The target is the toxin HicA; the sequence shown may be one domain of it.

Target sequence: MRLPSLKPKNVVVILKKAGFVEMRQSGSHLTLTNKAKKKVTVVPLHGKEIKRGLFMAIVKQSGLTTKEFIKLI

Starting nanobody, numbered straight along its chain: QVQLQESGGGLVQAGGSLRLSCAASGQTSSIYSMGWFRQAPGKEREFVALISLDLDITYYADSVQGRFTISRDNAETTVYLQMNSLKPEDTAVYYCAARDLDKLSIYDDYYYWGQGTQVTVSS

A model of the two together, with the target as the first chain:
Amino acid sequence: MRLPSLKPKNVVVILKKAGFVEMRQSGSHLTLTNKAKKKVTVVPLHGKEIKRGLFMAIVKQSGLTTKEFIKLI
Amino acid sequence: QVQLQESGGGLVQAGGSLRLSCAASGQTSSIYSMGWFRQAPGKEREFVALISLDLDITYYADSVQGRFTISRDNAETTVYLQMNSLKPEDTAVYYCAARDLDKLSIYDDYYYWGQGTQVTVSS
Repeated sequence: MRLPSLKPKNVVVILKKAGFVEMRQSGSHLTLTNKAKKKVTVVPLHGKEIKRGLFMAIVKQSGLTTKEFIKLI
Repeated sequence: QVQLQESGGGLVQAGGSLRLSCAASGQTSSIYSMGWFRQAPGKEREFVALISLDLDITYYADSVQGRFTISRDNAETTVYLQMNSLKPEDTAVYYCAARDLDKLSIYDDYYYWGQGTQVTVSS
């Protein structure tokens, strides 16, 4: 099952469903953290849909599998 | 508790169309995702389509992409599956499923399931 292309705001909502909270924003980049899982990921807030390579990196940094991420859509 | 009721199944010739409906009732305010699965005789249940009710995102299995369209009723917690260009291999029992934000887990599958509706596509 392939990950869909998503806008930054949708990625942030999905990460919050996974237990991430917003930590800080630096310019157009939002840092989210999940302290229970000791994970940090960064989402660029500008532009349309996040390019696939960057999107896959965000998901990997979050510690979620593709299947786990899709369950939160 | 949430109850899901599918309708709209039936017999159709190859190349034809059907529209399935799934009505959710009960405590539906926290349902954030609804979708369709199908199971042919002797096969495992497989994902067909989903719609995110809070993000307005649709998502399809490769086998149905371009032929099936999932949609929702804004006023009710009801989803539809428009099935076009049907093929005999689409023959299956189609199940509606839903995920609840109040029972959110990345480790669990869908929480609520309907009883299923038969779709039969003859050649």

Every structure and every binding outcome described here was computed; nothing was measured at the bench.

## Round 1: Y32L and D108G

The first round paired the substitution Y32L in CDR1 with D108G in CDR3. Predicted binding was reduced, so the starting design stayed the incumbent. In that design, Y32 packed against target L72 and I73, and its side chain hydrogen-bonded to the backbone of target K71. D108 also bonded to K71, through its own backbone. The variant's pose was too uncertain to show what replaced these contacts. Leucine is greasy but cannot hydrogen-bond through its side chain, which may be part of the loss.

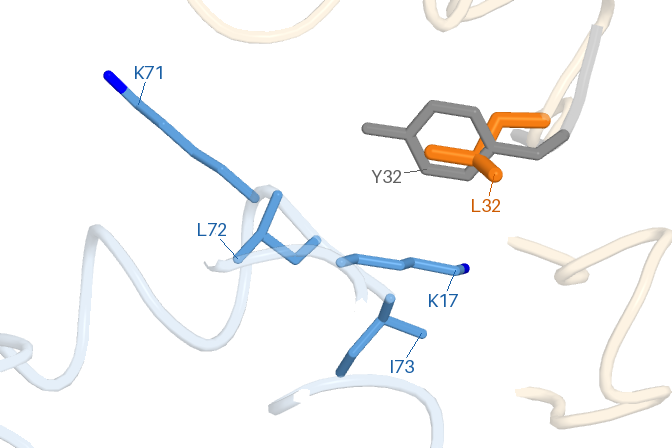
Y32L near target residues K17, K71, L72 and I73, with the old side chain in gray, the new one in orange and the target in blue. These views use one predicted model apiece and draw its polar contacts as dashes; the text counts only contacts that most of the models share.

## Round 2: L101I and D109Y

Next came two CDR3 substitutions, L101I and D109Y. The pair underperformed the incumbent in silico and was not carried forward. L101 had packed on target K17, while D109 made only slight contact with target K71. No reliable pose emerged for the variant. Isoleucine is a close relative of leucine, so the likelier problem is the loss of a negative charge near a lysine, though the round cannot separate the two.

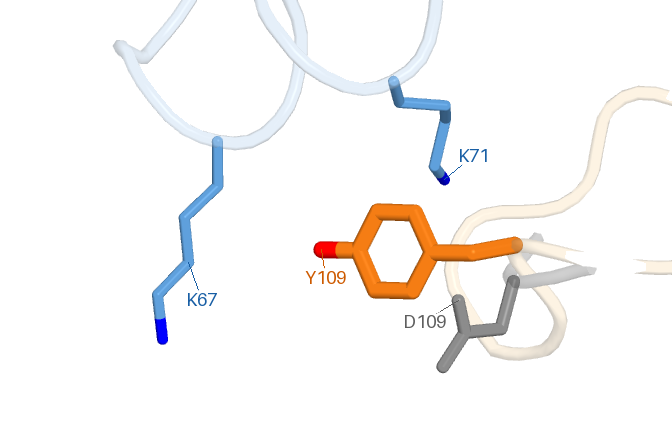
D109Y near target residues K67 and K71.

## Round 3: Y32V and D109Q

Round 3 returned to two familiar positions with Y32V and D109Q. The modelled interaction got weaker, and the incumbent held. At stake again were Y32's packing on target L72 and I73, its side-chain bond to the K71 backbone, and D109's light touch on K71. The new contacts could not be placed with confidence. Valine, like leucine, has no side-chain group for that hydrogen bond, a plausible contributor to the drop.

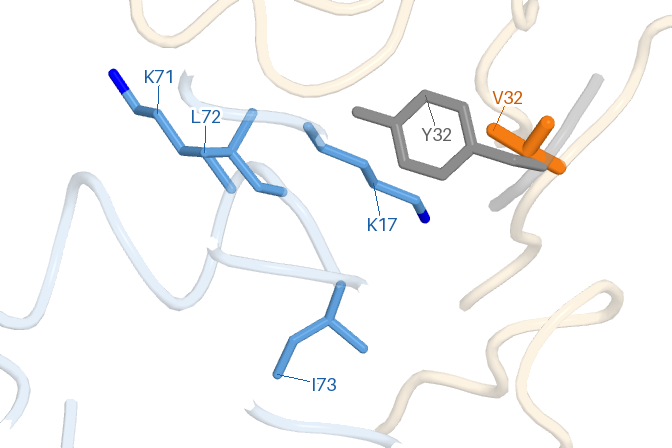
Y32V near target residues K17, K71, L72 and I73.

## Round 4: S52Y and L55E

This round moved to CDR2, with S52Y and L55E. Predicted binding fell sharply, and the incumbent was kept. S52 had packed on target I73. L55 had covered more ground, touching target N10, V13, I14 and I73. The model gave no trustworthy pose for the replacements. A charged glutamate probably suits that largely nonpolar patch poorly, but the bulky tyrosine arrived at the same time, so the blame stays shared.

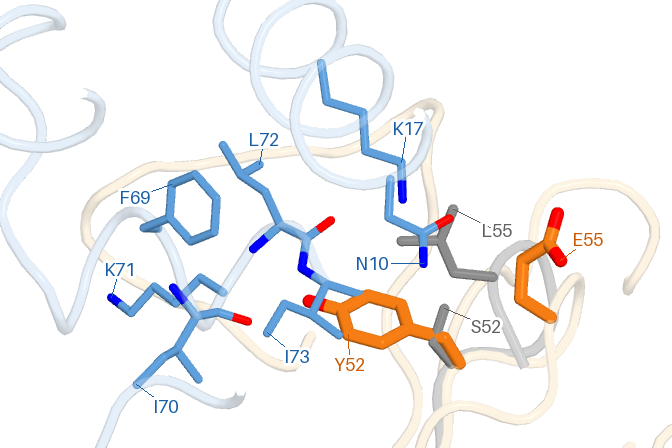
L55E and S52Y, laid onto the earlier design's pose, near target residues N10, K17, F69, I70, K71, L72 and I73.

## Round 5: I57G and Y59F

Two more CDR2 substitutions followed, I57G and Y59F. The result was weaker predicted binding, and neither went forward. I57 had packed on target L6, N10 and I73. Y59 had packed on M1, R2, P4 and I70, with its side chain hydrogen-bonded to the backbone of R2. The variant's own contacts remained unclear. Glycine has no side chain to pack with, which likely cost something; phenylalanine's share is unknown.

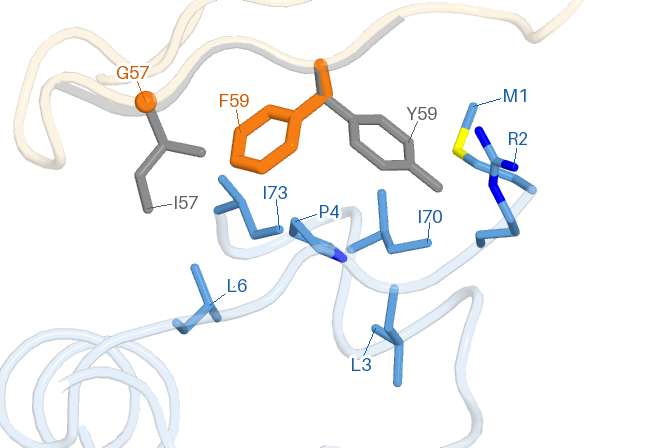
Y59F and I57G, laid onto the earlier design's pose, near target residues M1, R2, L3, P4, L6, I70 and I73.

## Round 6: S52F and R99D

Here S52F in CDR2 was combined with R99D in CDR3. The modelled interaction became far weaker, leaving the incumbent in place. S52 had rested on target I73, while R99 had packed on target K71 and hydrogen-bonded, through its side chain, to that residue's backbone. The new arrangement was not resolved. Aspartate is much shorter than arginine, so it may not have reached the same partners.

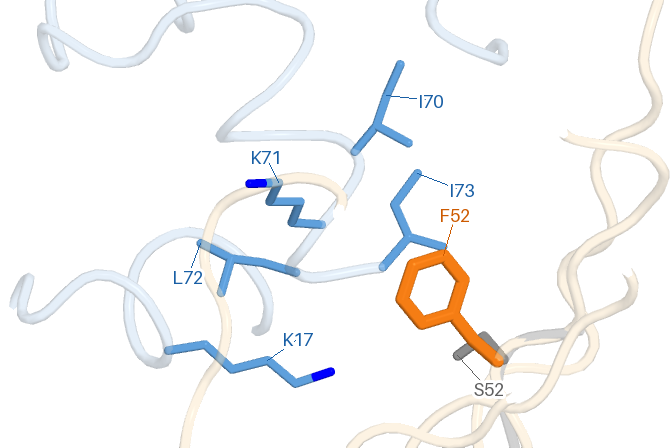
S52F, laid onto the earlier design's pose, near target residues K17, I70, K71, L72 and I73.

## Round 7: D54Y and Y59I

Round 7 tested D54Y and Y59I, both in CDR2. The pair ranked below the incumbent and was dropped. D54 had formed a salt bridge with target K17, and Y59 had supplied its packing and its bond to the R2 backbone. What the newcomers touched could not be read from the model. Tyrosine carries no negative charge to pair with K17, a probable cost, although Y59I could account for some or all of the predicted loss.

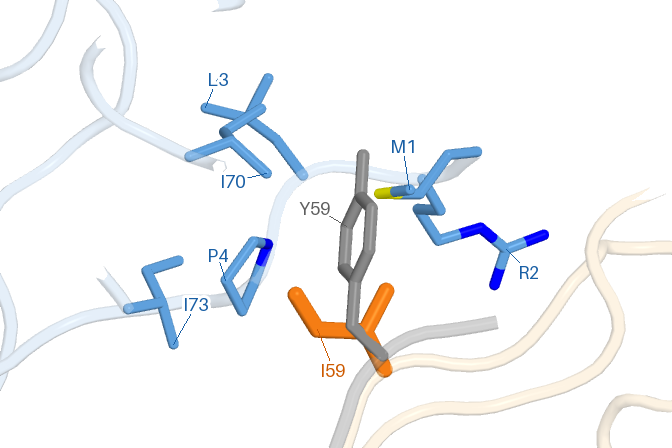
Y59I near target residues M1, R2, L3, P4, I70 and I73.

## Round 8: D54S and L55S

Now two neighbors became serine together: D54S and L55S. Predicted binding was reduced by a wide margin, and the incumbent survived. The original pair combined a salt bridge to target K17 with packing on target N10, V13, I14 and I73. The model was unsure where the serines sat. Serine is small, polar and uncharged, so it probably could not replace either contribution.

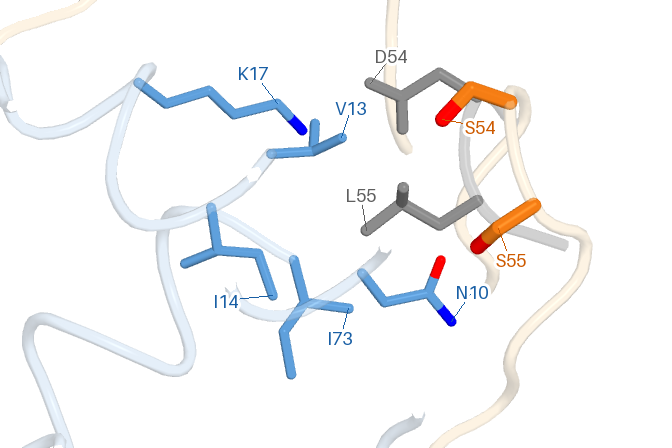
L55S and D54S, laid onto the earlier design's pose, near target residues N10, V13, I14, K17 and I73.

## Round 9: L55P and L104Y

The next pair was L55P in CDR2 and L104Y in CDR3. It greatly underperformed in silico, so nothing changed in the incumbent. L55 had its four-residue patch on the target, and L104 packed on target K17 and L72. No dependable pose came back. Proline is nonpolar too, so polarity does not explain the drop; its smaller, rigid ring may simply have covered less of the patch.

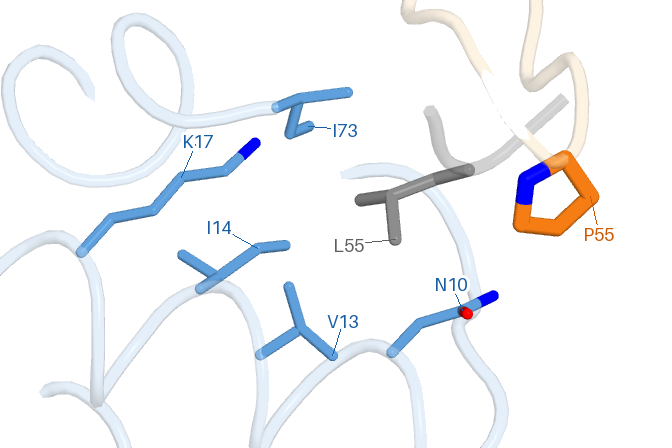
L55P, laid onto the earlier design's pose, near target residues N10, V13, I14, K17 and I73.

## Round 10: S52N and D100S

S52N was joined by D100S in CDR3. Predicted binding dropped heavily, and the incumbent stayed. S52 had packed on target I73, but D100 had no lasting contact with the target at all. With no firm pose for the variant, the contacts do not explain so large an effect.

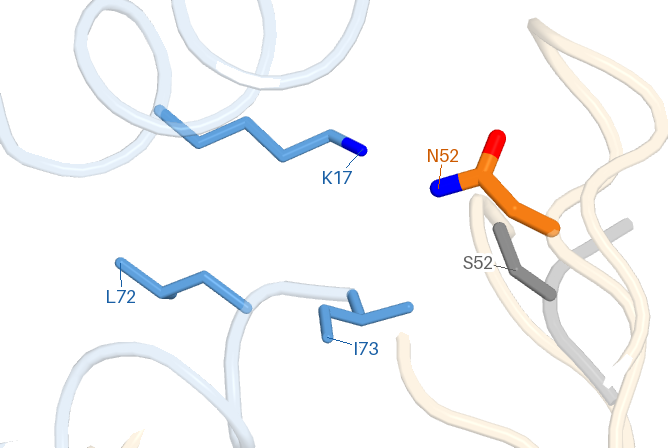
S52N near target residues K17, L72 and I73.

## Round 11: L55Y and I57F

This time both CDR2 substitutions were aromatic: L55Y and I57F. The modelled interaction weakened greatly, and the pair was set aside. L55 had packed on target N10, V13, I14 and I73; I57 shared N10 and I73 and also reached L6. The replacement contacts stayed uncertain. Two larger rings may have been hard to fit where two medium-sized aliphatic side chains had sat.

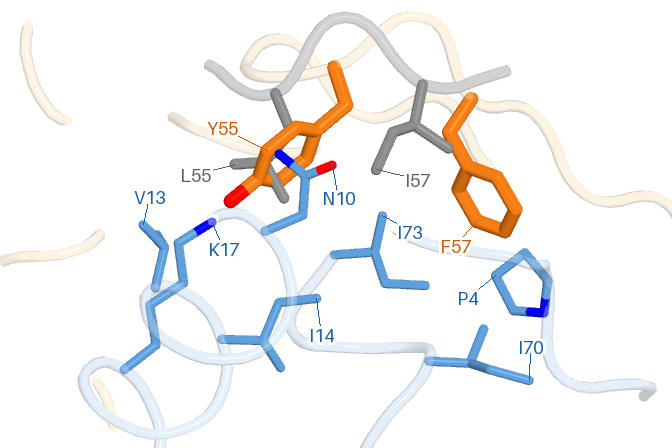
L55Y and I57F near target residues P4, N10, V13, I14, K17, I70 and I73.

## Round 12: L55K and L104M

Round 12 brought L55K and L104M. Predicted binding was again much reduced, with the incumbent unchanged. The same L55 patch was involved, along with L104's packing on target K17 and L72. The model did not settle on a clear pose. Lysine puts a positive charge near target K17, also positive, so repulsion is a reasonable suspicion.

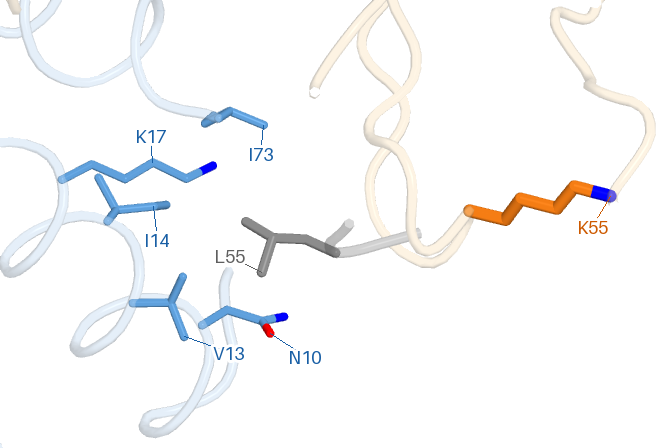
L55K, laid onto the earlier design's pose, near target residues N10, V13, I14, K17 and I73.

## Round 13: R99K and I106T

Two CDR3 substitutions came next, R99K and I106T. Predicted binding improved, and this variant became the incumbent. R99 had packed on target K71 and bonded to its backbone; K99's side chain bonded to the backbones of both K71 and I73. I106 had packed on target E68 and L72, whereas T106 only grazed K71.

Elsewhere, Y32 gained packing on K17, S33's side chain bonded to the I73 backbone, and S105's backbone bonded to K71. F47 lost its packing on M1, and Y59 lost P4. Lysine keeps arginine's positive charge and hydrogen-bonding ability, which fits the result, but the two substitutions were not separated.

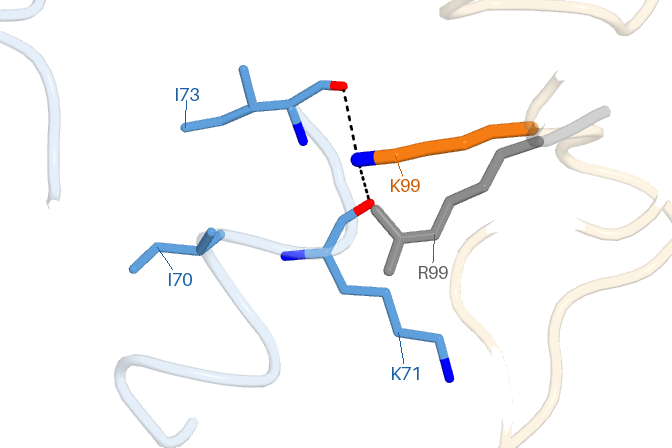
R99K near target residues I70, K71 and I73.

## Round 14: Y59W and Y107T

Onto that design went Y59W in CDR2 and Y107T in CDR3. The pair strongly outperformed in silico and took over as the incumbent. Y59 had been packing on target M1 and R2. W59 covered M1, R2, L3, P4, I70 and I73, and its side chain kept the bond to the R2 backbone. Position 107 touched K71 only lightly before and after.

F47 regained M1, K99's side chain added a bond to the I70 backbone, and L104's backbone bonded to K71. S52's packing on I73 and S105's backbone bond disappeared. Tryptophan's large aromatic surface is the likely main contributor, though Y107T was never tested apart from it.

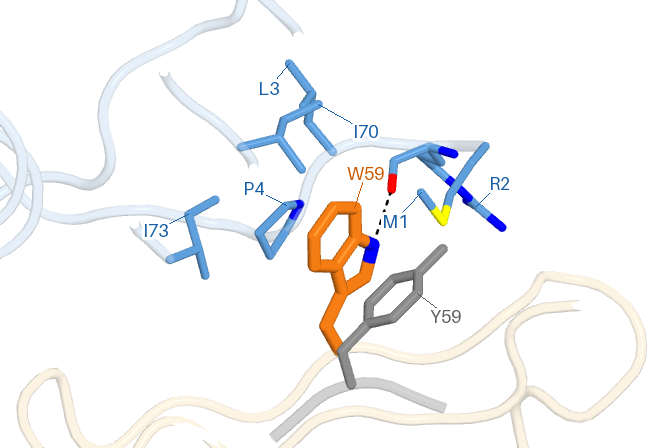
Y59W near target residues M1, R2, L3, P4, I70 and I73.

## Round 15: D54E and L55A

Round 15 paired D54E with L55A. Predicted binding fell a long way, and the incumbent remained. D54's salt bridge with target K17 gave way to E54's faint contact with V13 and K17. A55 kept the backbone bond to target N10 but packed only on V13, losing N10, I14 and I73. I57 picked up L6, N10 and I73, evidently without compensating. Alanine is probably too small for this patch.

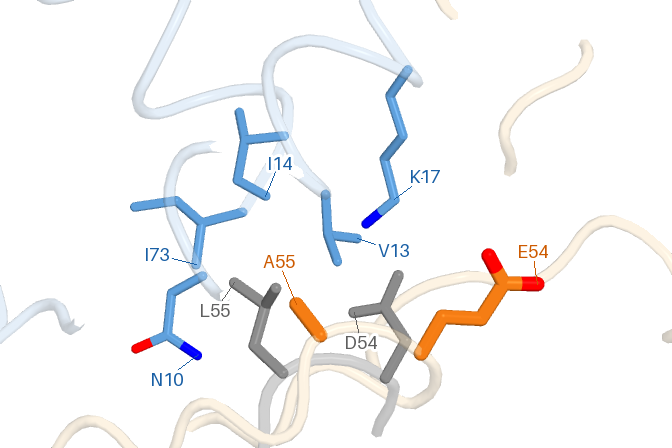
L55A and D54E near target residues N10, V13, I14, K17 and I73.

## Round 16: L55P and W59F

L55P reappeared, now alongside W59F. The modelled interaction was far weaker, and the incumbent was retained. This put at risk L55's patch and backbone bond to N10, plus W59's broad packing and its bond to the R2 backbone. The resulting pose was not reliable. Phenylalanine is aromatic but has no side-chain hydrogen-bonding group, a possible part of the loss.

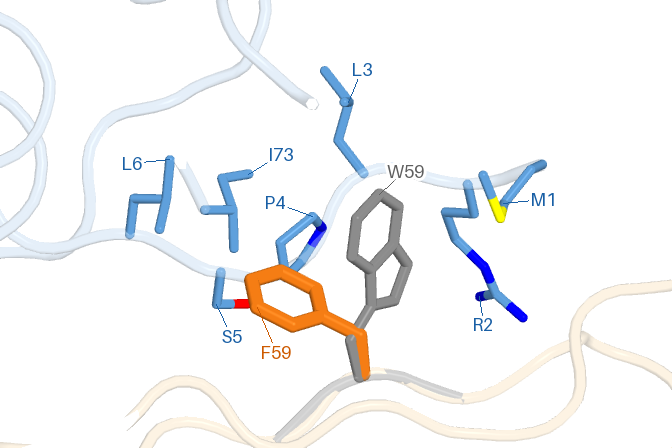
W59F, laid onto the earlier design's pose, near target residues M1, R2, L3, P4, S5, L6 and I73.

## Round 17: Y32I and L50I

Y32I was combined with L50I in CDR2. Predicted binding was strongly reduced; the incumbent stood. Y32 had packed on target K17, L72 and I73 and bonded to the K71 backbone, while L50 merely brushed I73. The variant's contacts could not be assigned. Isoleucine cannot make tyrosine's side-chain hydrogen bond, so Y32I is the more likely source, without proof.

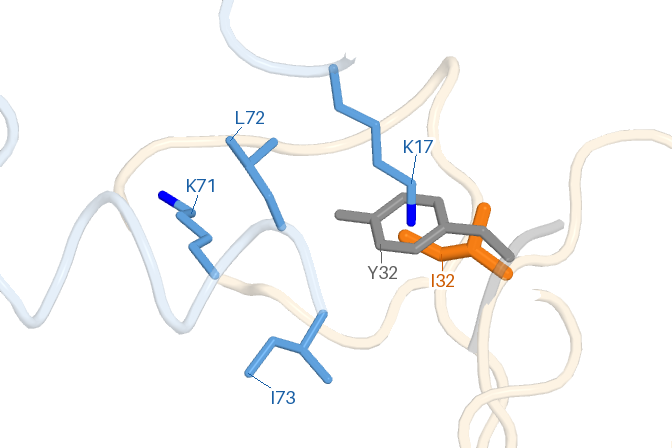
Y32I near target residues K17, K71, L72 and I73.

## Round 18: L55T and W59K

The penultimate-looking chemistry of earlier swaps gave way to L55T with W59K. The pair fell far below the incumbent in predicted binding. T55 held target N10 and V13 but lost I14, I73 and the backbone bond. K59 barely reached R2, giving up nearly all of tryptophan's surface. D54 gained V13 and I57 gained I73, while S33's bond to I73, F47's packing on M1 and K99's bond to I70 vanished. Lysine beside the like-charged R2 was probably unfavorable.

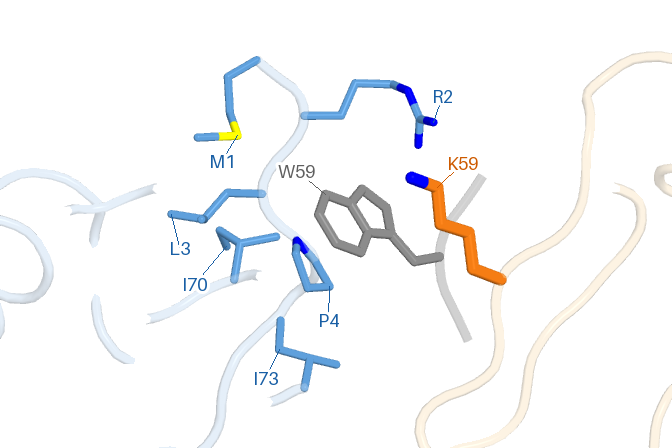
W59K near target residues M1, R2, L3, P4, I70 and I73.

## Round 19: I57F and T58Y

I57F was tried with T58Y, both in CDR2. Predicted binding was greatly reduced, and the incumbent was kept. F57 actually packed on more of the target, adding L6 and I73 to I57's P4. T58's slight contact with P4 was lost. Meanwhile L55 lost its backbone bond to N10, and W59 lost packing on R2 and I73. The bulkier pair may have disturbed those neighbors, but the contacts explain the size of the drop only in part.

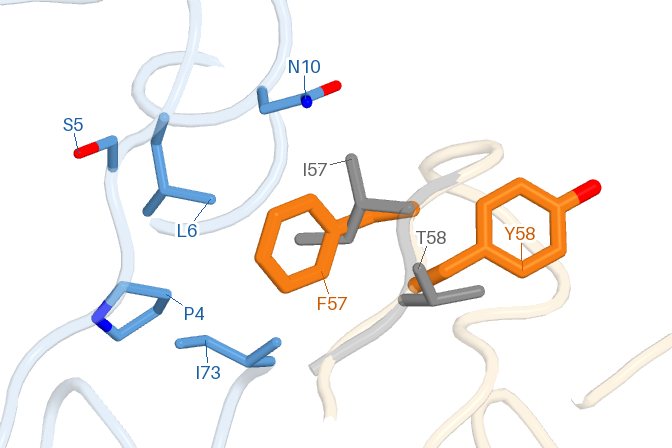
I57F and T58Y near target residues P4, S5, L6, N10 and I73.

## The final design

The best design overall was the one from round 14, carrying R99K, I106T, Y59W and Y107T. Its predicted binding was far better than the starting design's.

Final nanobody sequence: QVQLQESGGGLVQAGGSLRLSCAASGQTSSIYSMGWFRQAPGKEREFVALISLDLDITWYADSVQGRFTISRDNAETTVYLQMNSLKPEDTAVYYCAAKDLDKLSTTDDYYYWGQGTQVTVSS

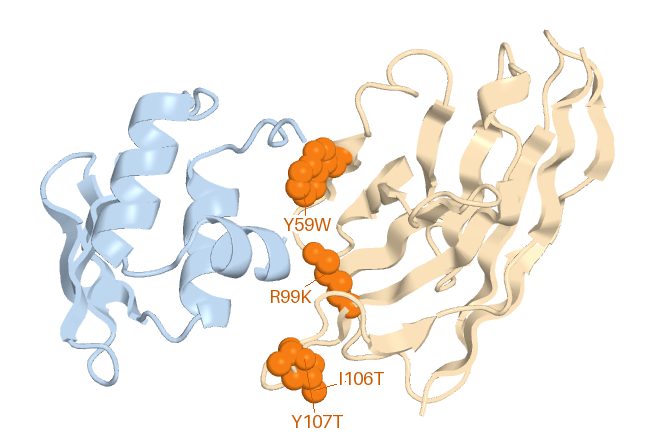
The whole final complex, with the target in pale blue, the binder in pale orange and the side chains that differ from the start as orange spheres.

## What this target wants from a binder

The predictions favor a broad aromatic at position 59 that can also hydrogen-bond to the R2 backbone. Tryptophan did best, while the variants with phenylalanine, isoleucine or lysine there all lost ground. Position 55 favors leucine against target N10, V13, I14 and I73: charged, small, polar, proline and tyrosine replacements all came with large predicted losses, though always alongside another substitution.

Beside it, D54 is best left as aspartate, facing K17; even glutamate came with a weaker contact. Y32 seems to need both its ring and its hydrogen bond, since leucine, valine and isoleucine all accompanied losses. At 99, a long, positively charged side chain reaching the backbone at the target's C-terminal end looks suitable, with lysine in the best design and aspartate in a much weaker one.

Avoid enlarging S52, and leave I57 alone: glycine and phenylalanine there both coincided with reduced predicted binding. D109 also seems worth keeping near K71. F47, S33 and D62 contribute modelled contacts but were never varied, so their importance remains open. Because every round changed two residues, these are preferences to test, one substitution at a time.